Student: The target is a bacterial peptidase M15A C-terminal domain-containing protein.

Target sequence: MKYFKMSEFNCKETGENEMDIHFLRRLDRLRELCKFPFVINSGFRSKKHSVEKVKSMPGTHTMGIAADVKVLNASQRYKLLKHAYAMGFKGIGIAKGFVHVDDRVTESKSWIY

Starting nanobody, numbered sequentially: QVQLQESGGGLVQPGGSLRLSCAASGDFISPYQVGWYRQAPGHQRELVAVKSDDGTEIYTESVKGRFTISRDNARKMVYLQMNSLKPEDTAVYYCNAARLVRYGGIRRREGYWGQGTQVTVSS

Modelled complex:
Amino acid sequence: MKYFKMSEFNCKETGENEMDIHFLRRLDRLRELCKFPFVINSGFRSKKHSVEKVKSMPGTHTMGIAADVKVLNASQRYKLLKHAYAMGFKGIGIAKGFVHVDDRVTESKSWIY
Amino acid sequence: QVQLQESGGGLVQPGGSLRLSCAASGDFISPYQVGWYRQAPGHQRELVAVKSDDGTEIYTESVKGRFTISRDNARKMVYLQMNSLKPEDTAVYYCNAARLVRYGGIRRREGYWGQGTQVTVSS
């Protein structure tokens, strides 16, 4: 990875990290295209993570194919969304302070938090 | 459906070397991401090294340049060459194999773990 250390994707609650390498390479490319530093608010989430343990089905963070990328302003948000859509990330969640991207194989979805 | 068994752990002095082996049995011919993880007493299990099915390798920062993951698909073996060992490398080391599979349009993670092998770096 050119732009990230593996530890940036550790589960914030357990320290575990089972990230999918193919997703990480795509995220590295996304960061290259966006031309601003990515701060990873969330990467891998253990099944034991407080958000994940209440779910009936494992989420994309538990599968190691998702990341929440911090965005500081409208310019960063626009660049991230533009390139994430162009690269074919199928799950895109928009929050005030971050954008969630994932490599789900199901129907492409965008949502707001 | 995949069984993993580690070997090659032991006691070694600081600066020494060990080679860990992981023998896989069962349906290991599929495109698995393989890895080595470690757990020291009182700590969470941490990633050491992973290798994708296309040969991409990723290491945690504390082992870069000292450890090398490798794989022999014909023999169904995964290896970790550990050089320049330090006391902080003391842990139980676990072999992992994982892949993403689809069942009816839903992606699932299949993951398998070995039982672990102890590595102790001490005078």
């Amino acid at each position: 990875m050119k732009y990230f250390k593996m530890s940036e994707f550790n589960c914030k609650e357990t320290g575990e990290n089972e990230m999918d390498i193919h997703f990480l390479r795509r995220l590295d490319r996304l960061r290259e295209l966006c031309k601003f530093p990515f701060v990873i608010n969330s990467g891998f989430r253990s099944k034991k993570h407080s958000v994940e343990k209440v779910k009936s089905m494992p989420g994309t963070h538990t599968m190691g194919i998702a990341a929440d990328v911090k965005v500081l302003n409208a310019s960063q948000r626009y660049k991230l969304l533009k390139h994430a859509y162009a690269m074919g990330f199928k799950g895109i969640g928009i929050a005030k302070g971050f954008v969630h991207v994932d490599d789900r194989v199901t129907e492409s979805k965008s949502w707001i938090y | 459906q995949v069984q993993l068994q580690e070997s090659g752990g032991g006691l070694v002095q600081p600066g020494g070397s060990l080679r860990l082996s992981c023998a896989a049995s069962g349906d290991f011919i599929s495109p698995y991401q393989v890895g080595w993880y470690r757990q020291a007493p009182g700590h969470q299990r941490e990633l050491v090294a992973v290798k994708s099915d296309d040969g991409t390798e990723i290491y945690t920062e504390s082992v870069k340049g000292r450890f090398t993951i490798s794989r022999d698909n014909a023999r169904k073996m995964v290896y970790l060459q550990m050089n320049s060992l330090k006391p902080e490398d003391t842990a139980v080391y676990y072999c992992n194999a994982a892949r993403l599979v689809r069942y009816g349009g839903i992606r699932r993670r299949e993951g398998y773990w070995g039982q672990g092998t102890q590595v102790t770096v001490s005078s």

Tutor: All structures and binding effects here are computed, not measured.

Student: The first mutant is D54S+R108L. In the binder, D54 of CDR2 forms a salt bridge with target R25, and R108 of CDR3 grazes target M63. Does this weaken or strengthen binding?

Tutor: It is predicted to weaken it greatly, and no reliable pose emerges. Losing the salt bridge may contribute, but the two mutations cannot be separated.

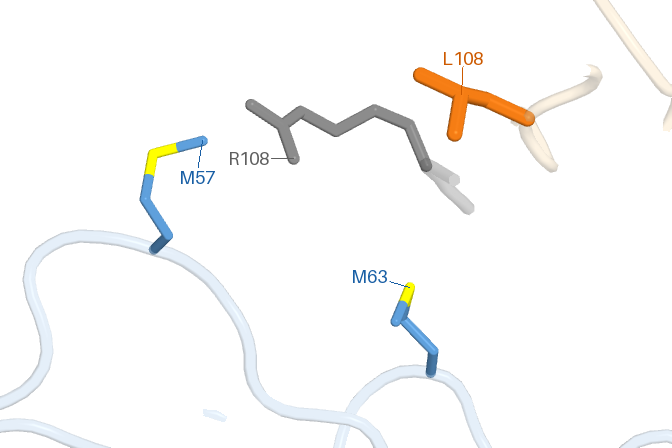
R108L near target M57 and M63, with the mutant laid onto the earlier pose: old side chain gray, new orange, target residues blue. In every panel, a dashed line is a polar contact in that particular model; the text follows the consensus of the predictions, so the two can differ.

Student: In CDR3, R102 rests on target V105, while R107 touches target M63 and V105 and hydrogen-bonds to the backbone of target D103. Is R102S+R107K a gain, a loss or neutral?

Tutor: Neutral, by prediction, so the starting design stays. S102 hardly reaches V105, but K107 keeps the arginine's contacts, probably because lysine is also long and donates hydrogen bonds.

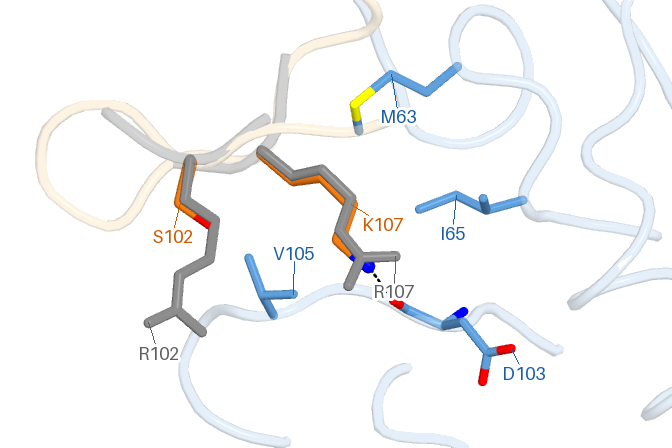
R102S+R107K with target M63, I65, D103 and V105.

Student: In CDR2, D53 hydrogen-bonds to target H22, and T56 lies against target I21 and R25, hydrogen-bonding to the latter. My colleague thinks D53Q+T56Q binds more poorly. Is that so?

Tutor: The predictions agree: far more poorly, with no trustworthy pose. Two longer side chains may fit badly against this target helix, though either could be responsible.

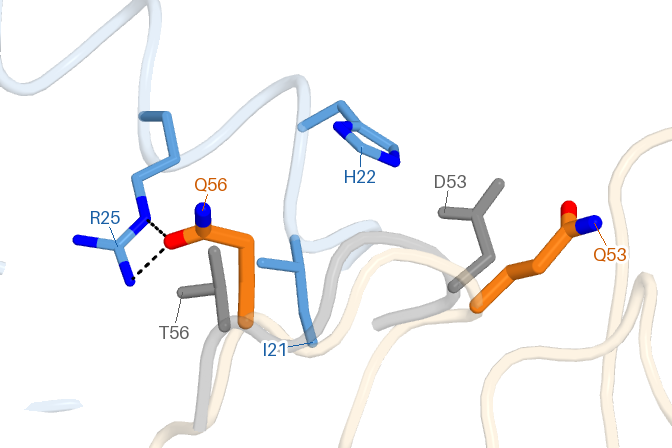
D53Q+T56Q with target I21, H22 and R25.

Student: I58 in CDR2 packs against target M1, M6 and I21. R109 in CDR3 lies along target E18, making a salt bridge and a backbone hydrogen bond. Does I58F+R109Y improve affinity?

Tutor: No, predicted affinity drops sharply, and the binder's placement is uncertain. Tyrosine cannot make the salt bridge, and phenylalanine may crowd the hydrophobic patch.

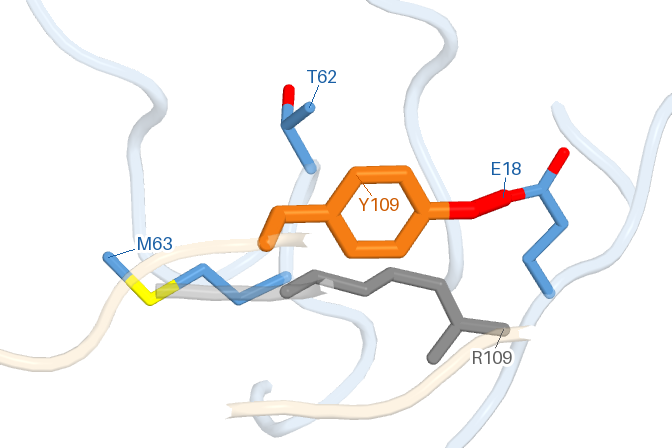
R109Y with target E18, T62 and M63.

Student: F28D+R109L replaces that same partner of target E18, along with a CDR1 residue that has no steady target contact. True or false: binding changes very little.

Tutor: False; modelled binding deteriorates severely, again without a dependable pose. Leucine cannot pair with the charge of E18, which is a plausible cause, although F28D could disturb its own loop.

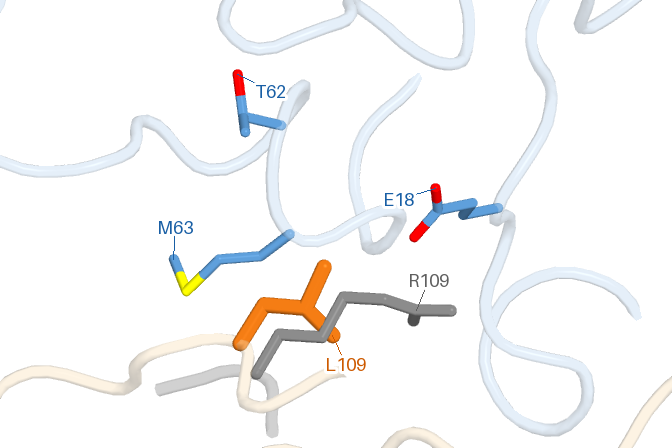
R109L with target E18, T62 and M63.

Student: D54Q alone changes the residue salt-bridged to target R25. Does it compromise binding?

Tutor: Yes, binding is predicted to be weaker. Q54 rests against target H22 instead, and the bridge is gone. This single mutation suggests that the negative charge beside R25 is useful.

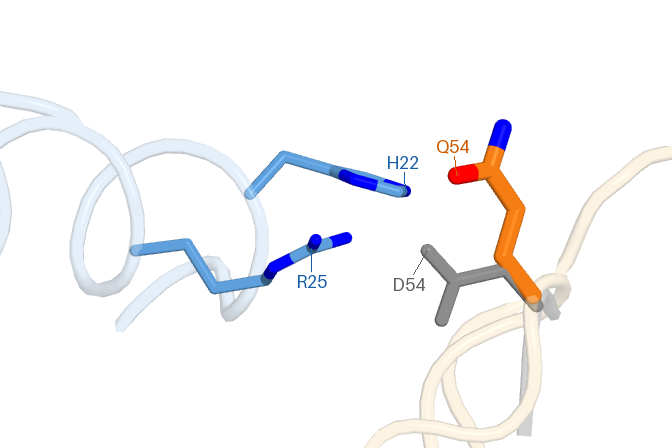
D54Q with target H22 and R25.

Student: V50 and S52 in CDR2 both sit against target I21. Does V50F+S52G weaken or strengthen the association?

Tutor: It weakens it heavily in the prediction, leaving no convincing pose. Adding a ring and removing a side chain could each spoil the fit around I21.

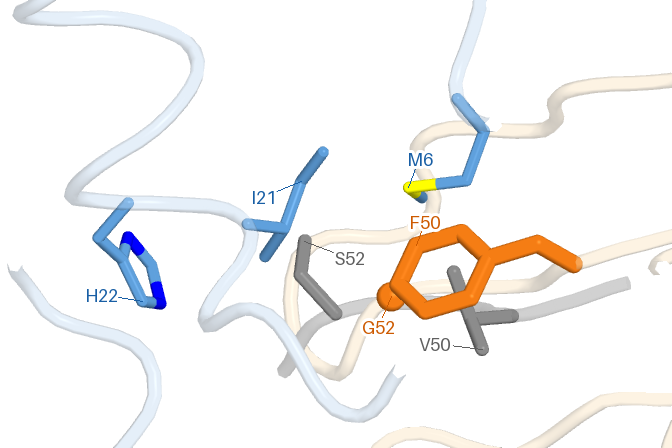
V50F+S52G with target M6, I21 and H22.

Student: V50 touches target I21, and T56 touches target I21 and R25. How would you label V50A+T56K: gain, loss or neutral?

Tutor: A large predicted loss. A50 scarcely reaches I21, and K56 puts a positive charge against R25. Binder I58 also loses target M1, and R107 loses its hydrogen bond to target D103. Poorer packing and charge repulsion may both contribute.

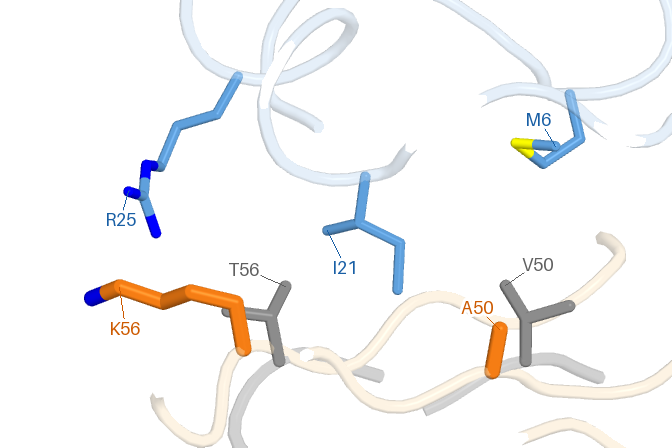
V50A+T56K with target M6, I21 and R25.

Student: T56I alone replaces the threonine that touches target I21 and hydrogen-bonds to target R25. Is my colleague right to expect poorer binding?

Tutor: No, it is predicted to bind more strongly and becomes the best design so far. I56 loses the hydrogen bond but still packs against both residues. Extra hydrophobic surface against I21 and the carbon chain of R25 probably outweighs that loss.

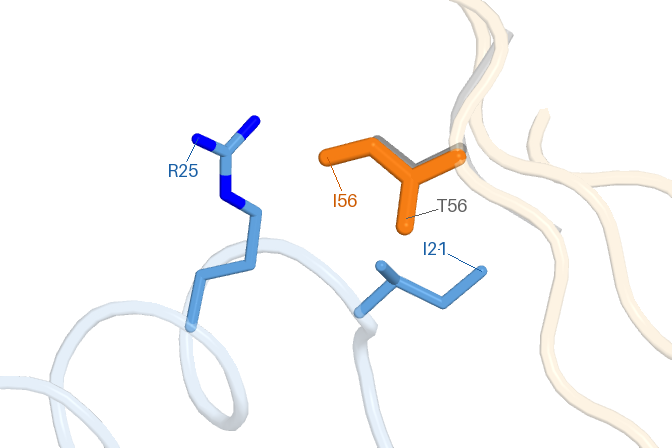
T56I with target I21 and R25.

Student: With I56 in place, does I58V improve affinity? The isoleucine touches target M1, M6 and I21.

Tutor: No, computed affinity is about steady, so I58 stays. The shorter valine keeps M6 and I21 but loses M1, suggesting that contact adds little.

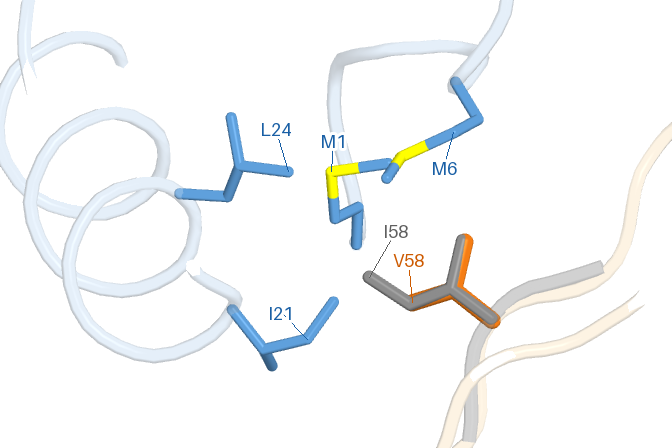
I58V with target M1, M6, I21 and L24.

Student: D53I replaces the hydrogen-bond partner of target H22. True or false: binding changes very little.

Tutor: False; predicted binding falls steeply. I53 makes no lasting target contact. Farther away, binder L100 loses target D20, and R107 loses its hydrogen bond to target D103. The aspartate's bond to H22 may help seat the whole binder.

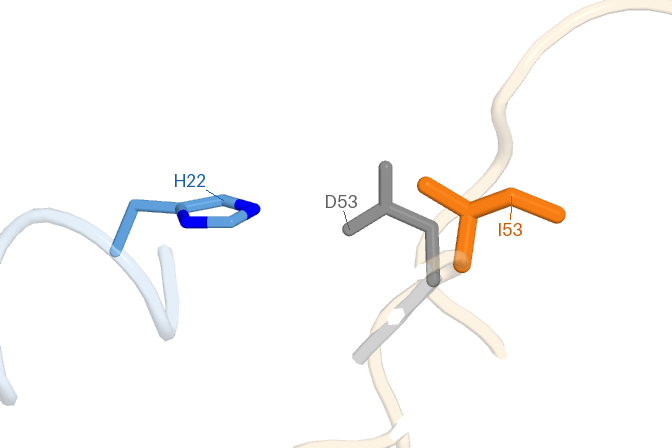
D53I with target H22.

Student: V50 packs against target I21, and L100 in CDR3 against target D20. Does V50N+L100R compromise binding relative to the best design so far?

Tutor: Yes, severely by prediction, and no pose can be trusted. Arginine might seem suited to D20, but both mutations put polar groups where hydrophobic ones packed, and either may be costly.

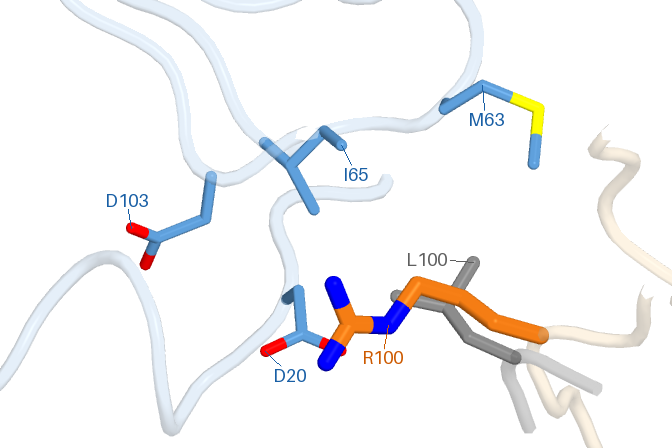
L100R with target D20, M63, I65 and D103.

Student: L100T alone changes that neighbour of target D20. Does it weaken or strengthen binding?

Tutor: It is expected to weaken it greatly. T100 leaves D20 and only brushes target M63. Binder I106 gains contact with target M57, and R109 a hydrogen bond to the M63 backbone, without making up the loss. Leucine's size and hydrophobicity seem to help seat CDR3.

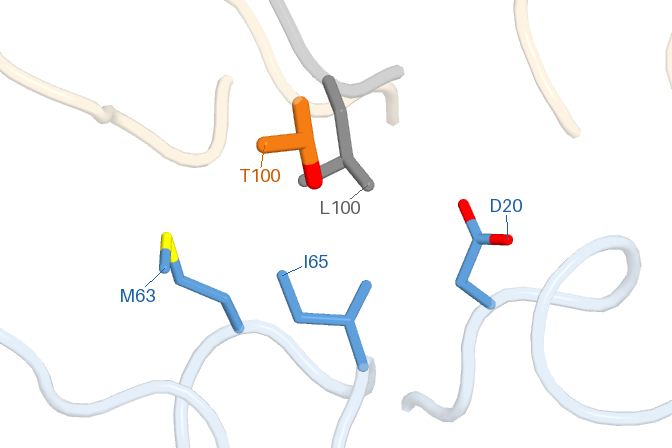
L100T with target D20, M63 and I65.

Student: Neither F28 in CDR1 nor Y103 in CDR3 touches the target steadily. Is F28K+Y103V a gain, a loss or neutral?

Tutor: A predicted gain, and both mutations enter the best design so far. Neither new residue makes steady contact, though binder L100 shifts from target D20 to target M63. The contacts don't explain the gain, and neither mutation can take the credit alone.

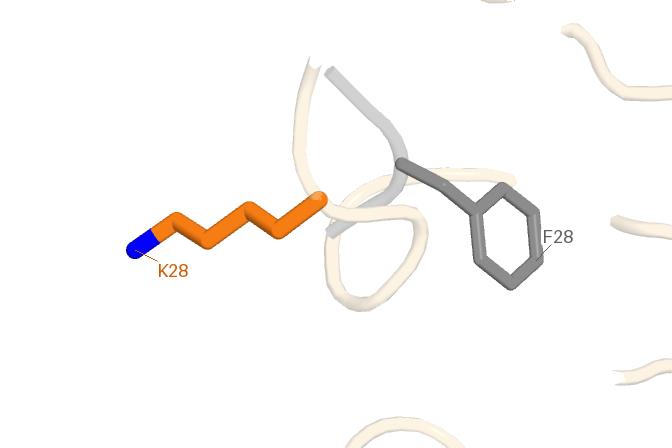
F28K, with no target residue close enough to be drawn.

Student: In this design, CDR3's R102 only grazes target V105, and I106 grazes target M57. My colleague suspects R102I+I106R binds more poorly. Do you agree?

Tutor: No, modelled binding is stronger, making this the best design so far. I102 packs against V105, while R106 lightly touches target M57, V105 and T106. Binder L47 gains contact with target N17, and L100 returns from target M63 to D20. Matching isoleucine with valine may help, but its effect is not isolated.

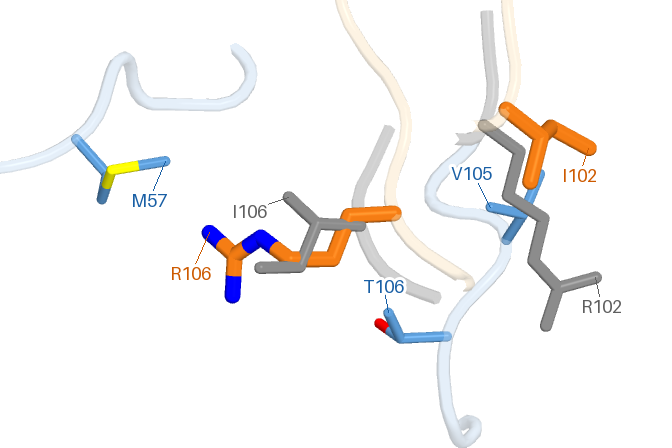
R102I+I106R with target M57, V105 and T106.

Student: S52 lies against target I21, and the new I102 against target V105. Does S52E+I102A improve affinity?

Tutor: No, predicted affinity falls a long way, with no credible pose. Glutamate brings bulk and charge next to I21 and near the acidic target D20. Since a small residue at 102 was tolerated in an earlier pair, I suspect S52E more, though that is unproven.

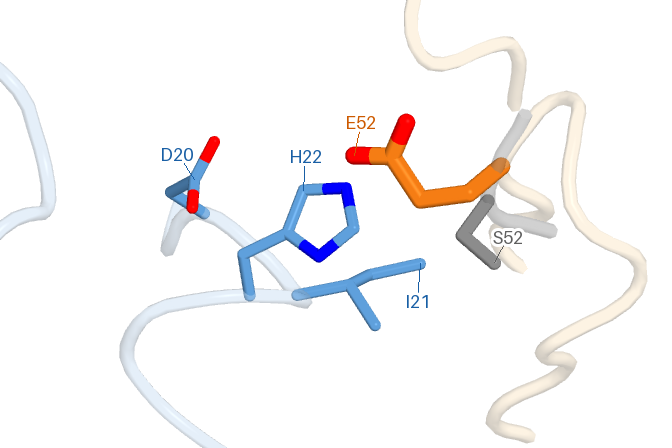
S52E with target D20, I21 and H22.

Student: R107 touches target M63 and V105 and hydrogen-bonds to the backbone of target D103. True or false: R107Y changes binding very little.

Tutor: True, as computed, so R107 stays. Y107 loses the hydrogen bond but packs against target M63, I65 and V105, while binder L100 loses target D20. The wider hydrophobic contact may offset those losses.

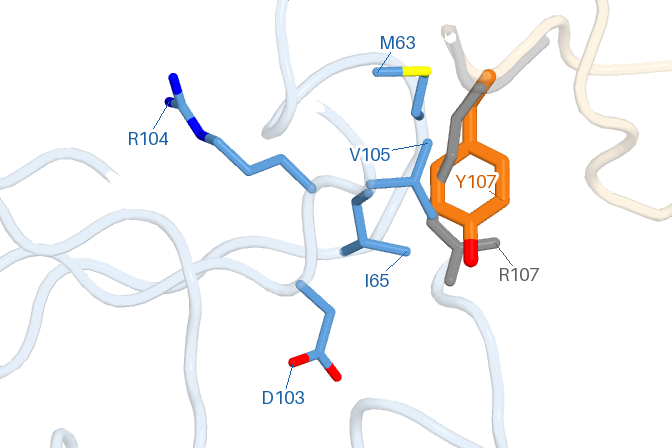
R107Y with target M63, I65, D103, R104 and V105.

Student: R106 lightly touches target M57, V105 and T106. R109 makes its salt bridge and backbone hydrogen bond with target E18 and also rests on target M63. Does R106F+R109M compromise binding?

Tutor: Yes, the predicted loss is large. F106 packs against T106, but M109 loses E18 and just skims target T62 and M63. Binder L100 gains M63, and L47 loses target N17. Losing E18 is the likelier cause, though R109 has never changed alone.

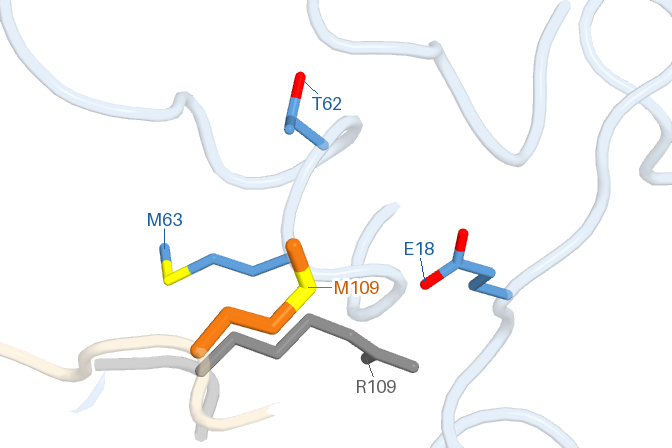
R109M with target E18, T62 and M63.

Student: Q33 in CDR1 packs against target I21 and hydrogen-bonds to the backbones of target M19 and I21. R108 grazes target M57 and M63. Does Q33E+R108L weaken or strengthen binding?

Tutor: It weakens it greatly in the model. E33 keeps its I21 contacts but loses the M19 bond and brings a negative charge near target D20. L108 packs against target P58, while binder L47 loses target N17 and R107 loses M63. Repulsion is plausible, but R108L also appeared in an earlier weak mutant and may share the blame.

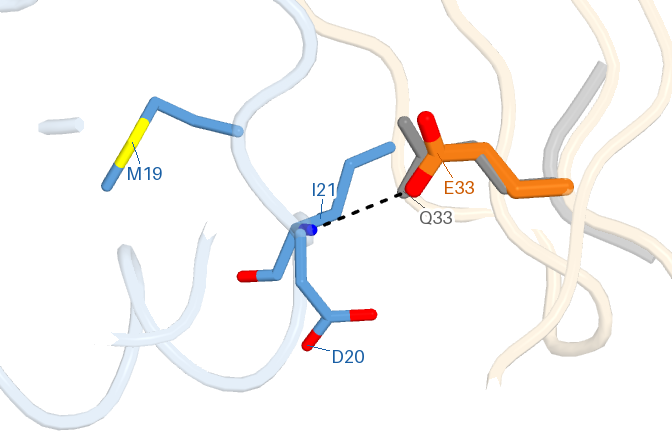
Q33E with target M19, D20 and I21.

Student: Which design is best overall?

Tutor: The one carrying F28K+T56I+R102I+Y103V+I106R. It is predicted to bind far better than the start, with a confidently modelled interface.

Final sequence: QVQLQESGGGLVQPGGSLRLSCAASGDKISPYQVGWYRQAPGHQRELVAVKSDDGIEIYTESVKGRFTISRDNARKMVYLQMNSLKPEDTAVYYCNAARLVIVGGRRRREGYWGQGTQVTVSS

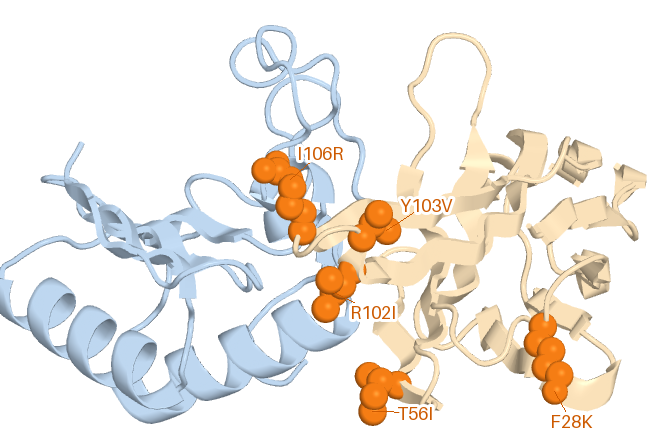
The final complex, target pale blue and binder pale orange, with side chains that differ from the start as orange spheres.

Student: What does this target want from a binder?

Tutor: The predictions favor close packing around target I21, with modest hydrophobic side chains at binder positions 50, 56 and 58, and a small serine at 52. Isoleucine beats threonine at 56, and valine can stand in at 58. Around that patch they favor matched polar partners: D53 for target H22, D54 for target R25, neutral Q33 for the target backbone, and R109 for target E18. In the framework, Y37, Q44, L47 and E61 also make contacts, but were never varied.

In CDR3, they favor leucine at 100 and a long or aromatic side chain at 107, against target M63 and V105. I102 with R106 helps as a pair, as does K28 with V103, away from the steady contacts.

The predictions argue most directly against replacing D53 with a hydrophobic residue, neutralizing D54 or shrinking L100 to threonine. On evidence from paired mutations only, they also suggest avoiding the loss of R109, bulky or charged groups crowding target I21, positive charge beside target R25 and negative charge beside target D20.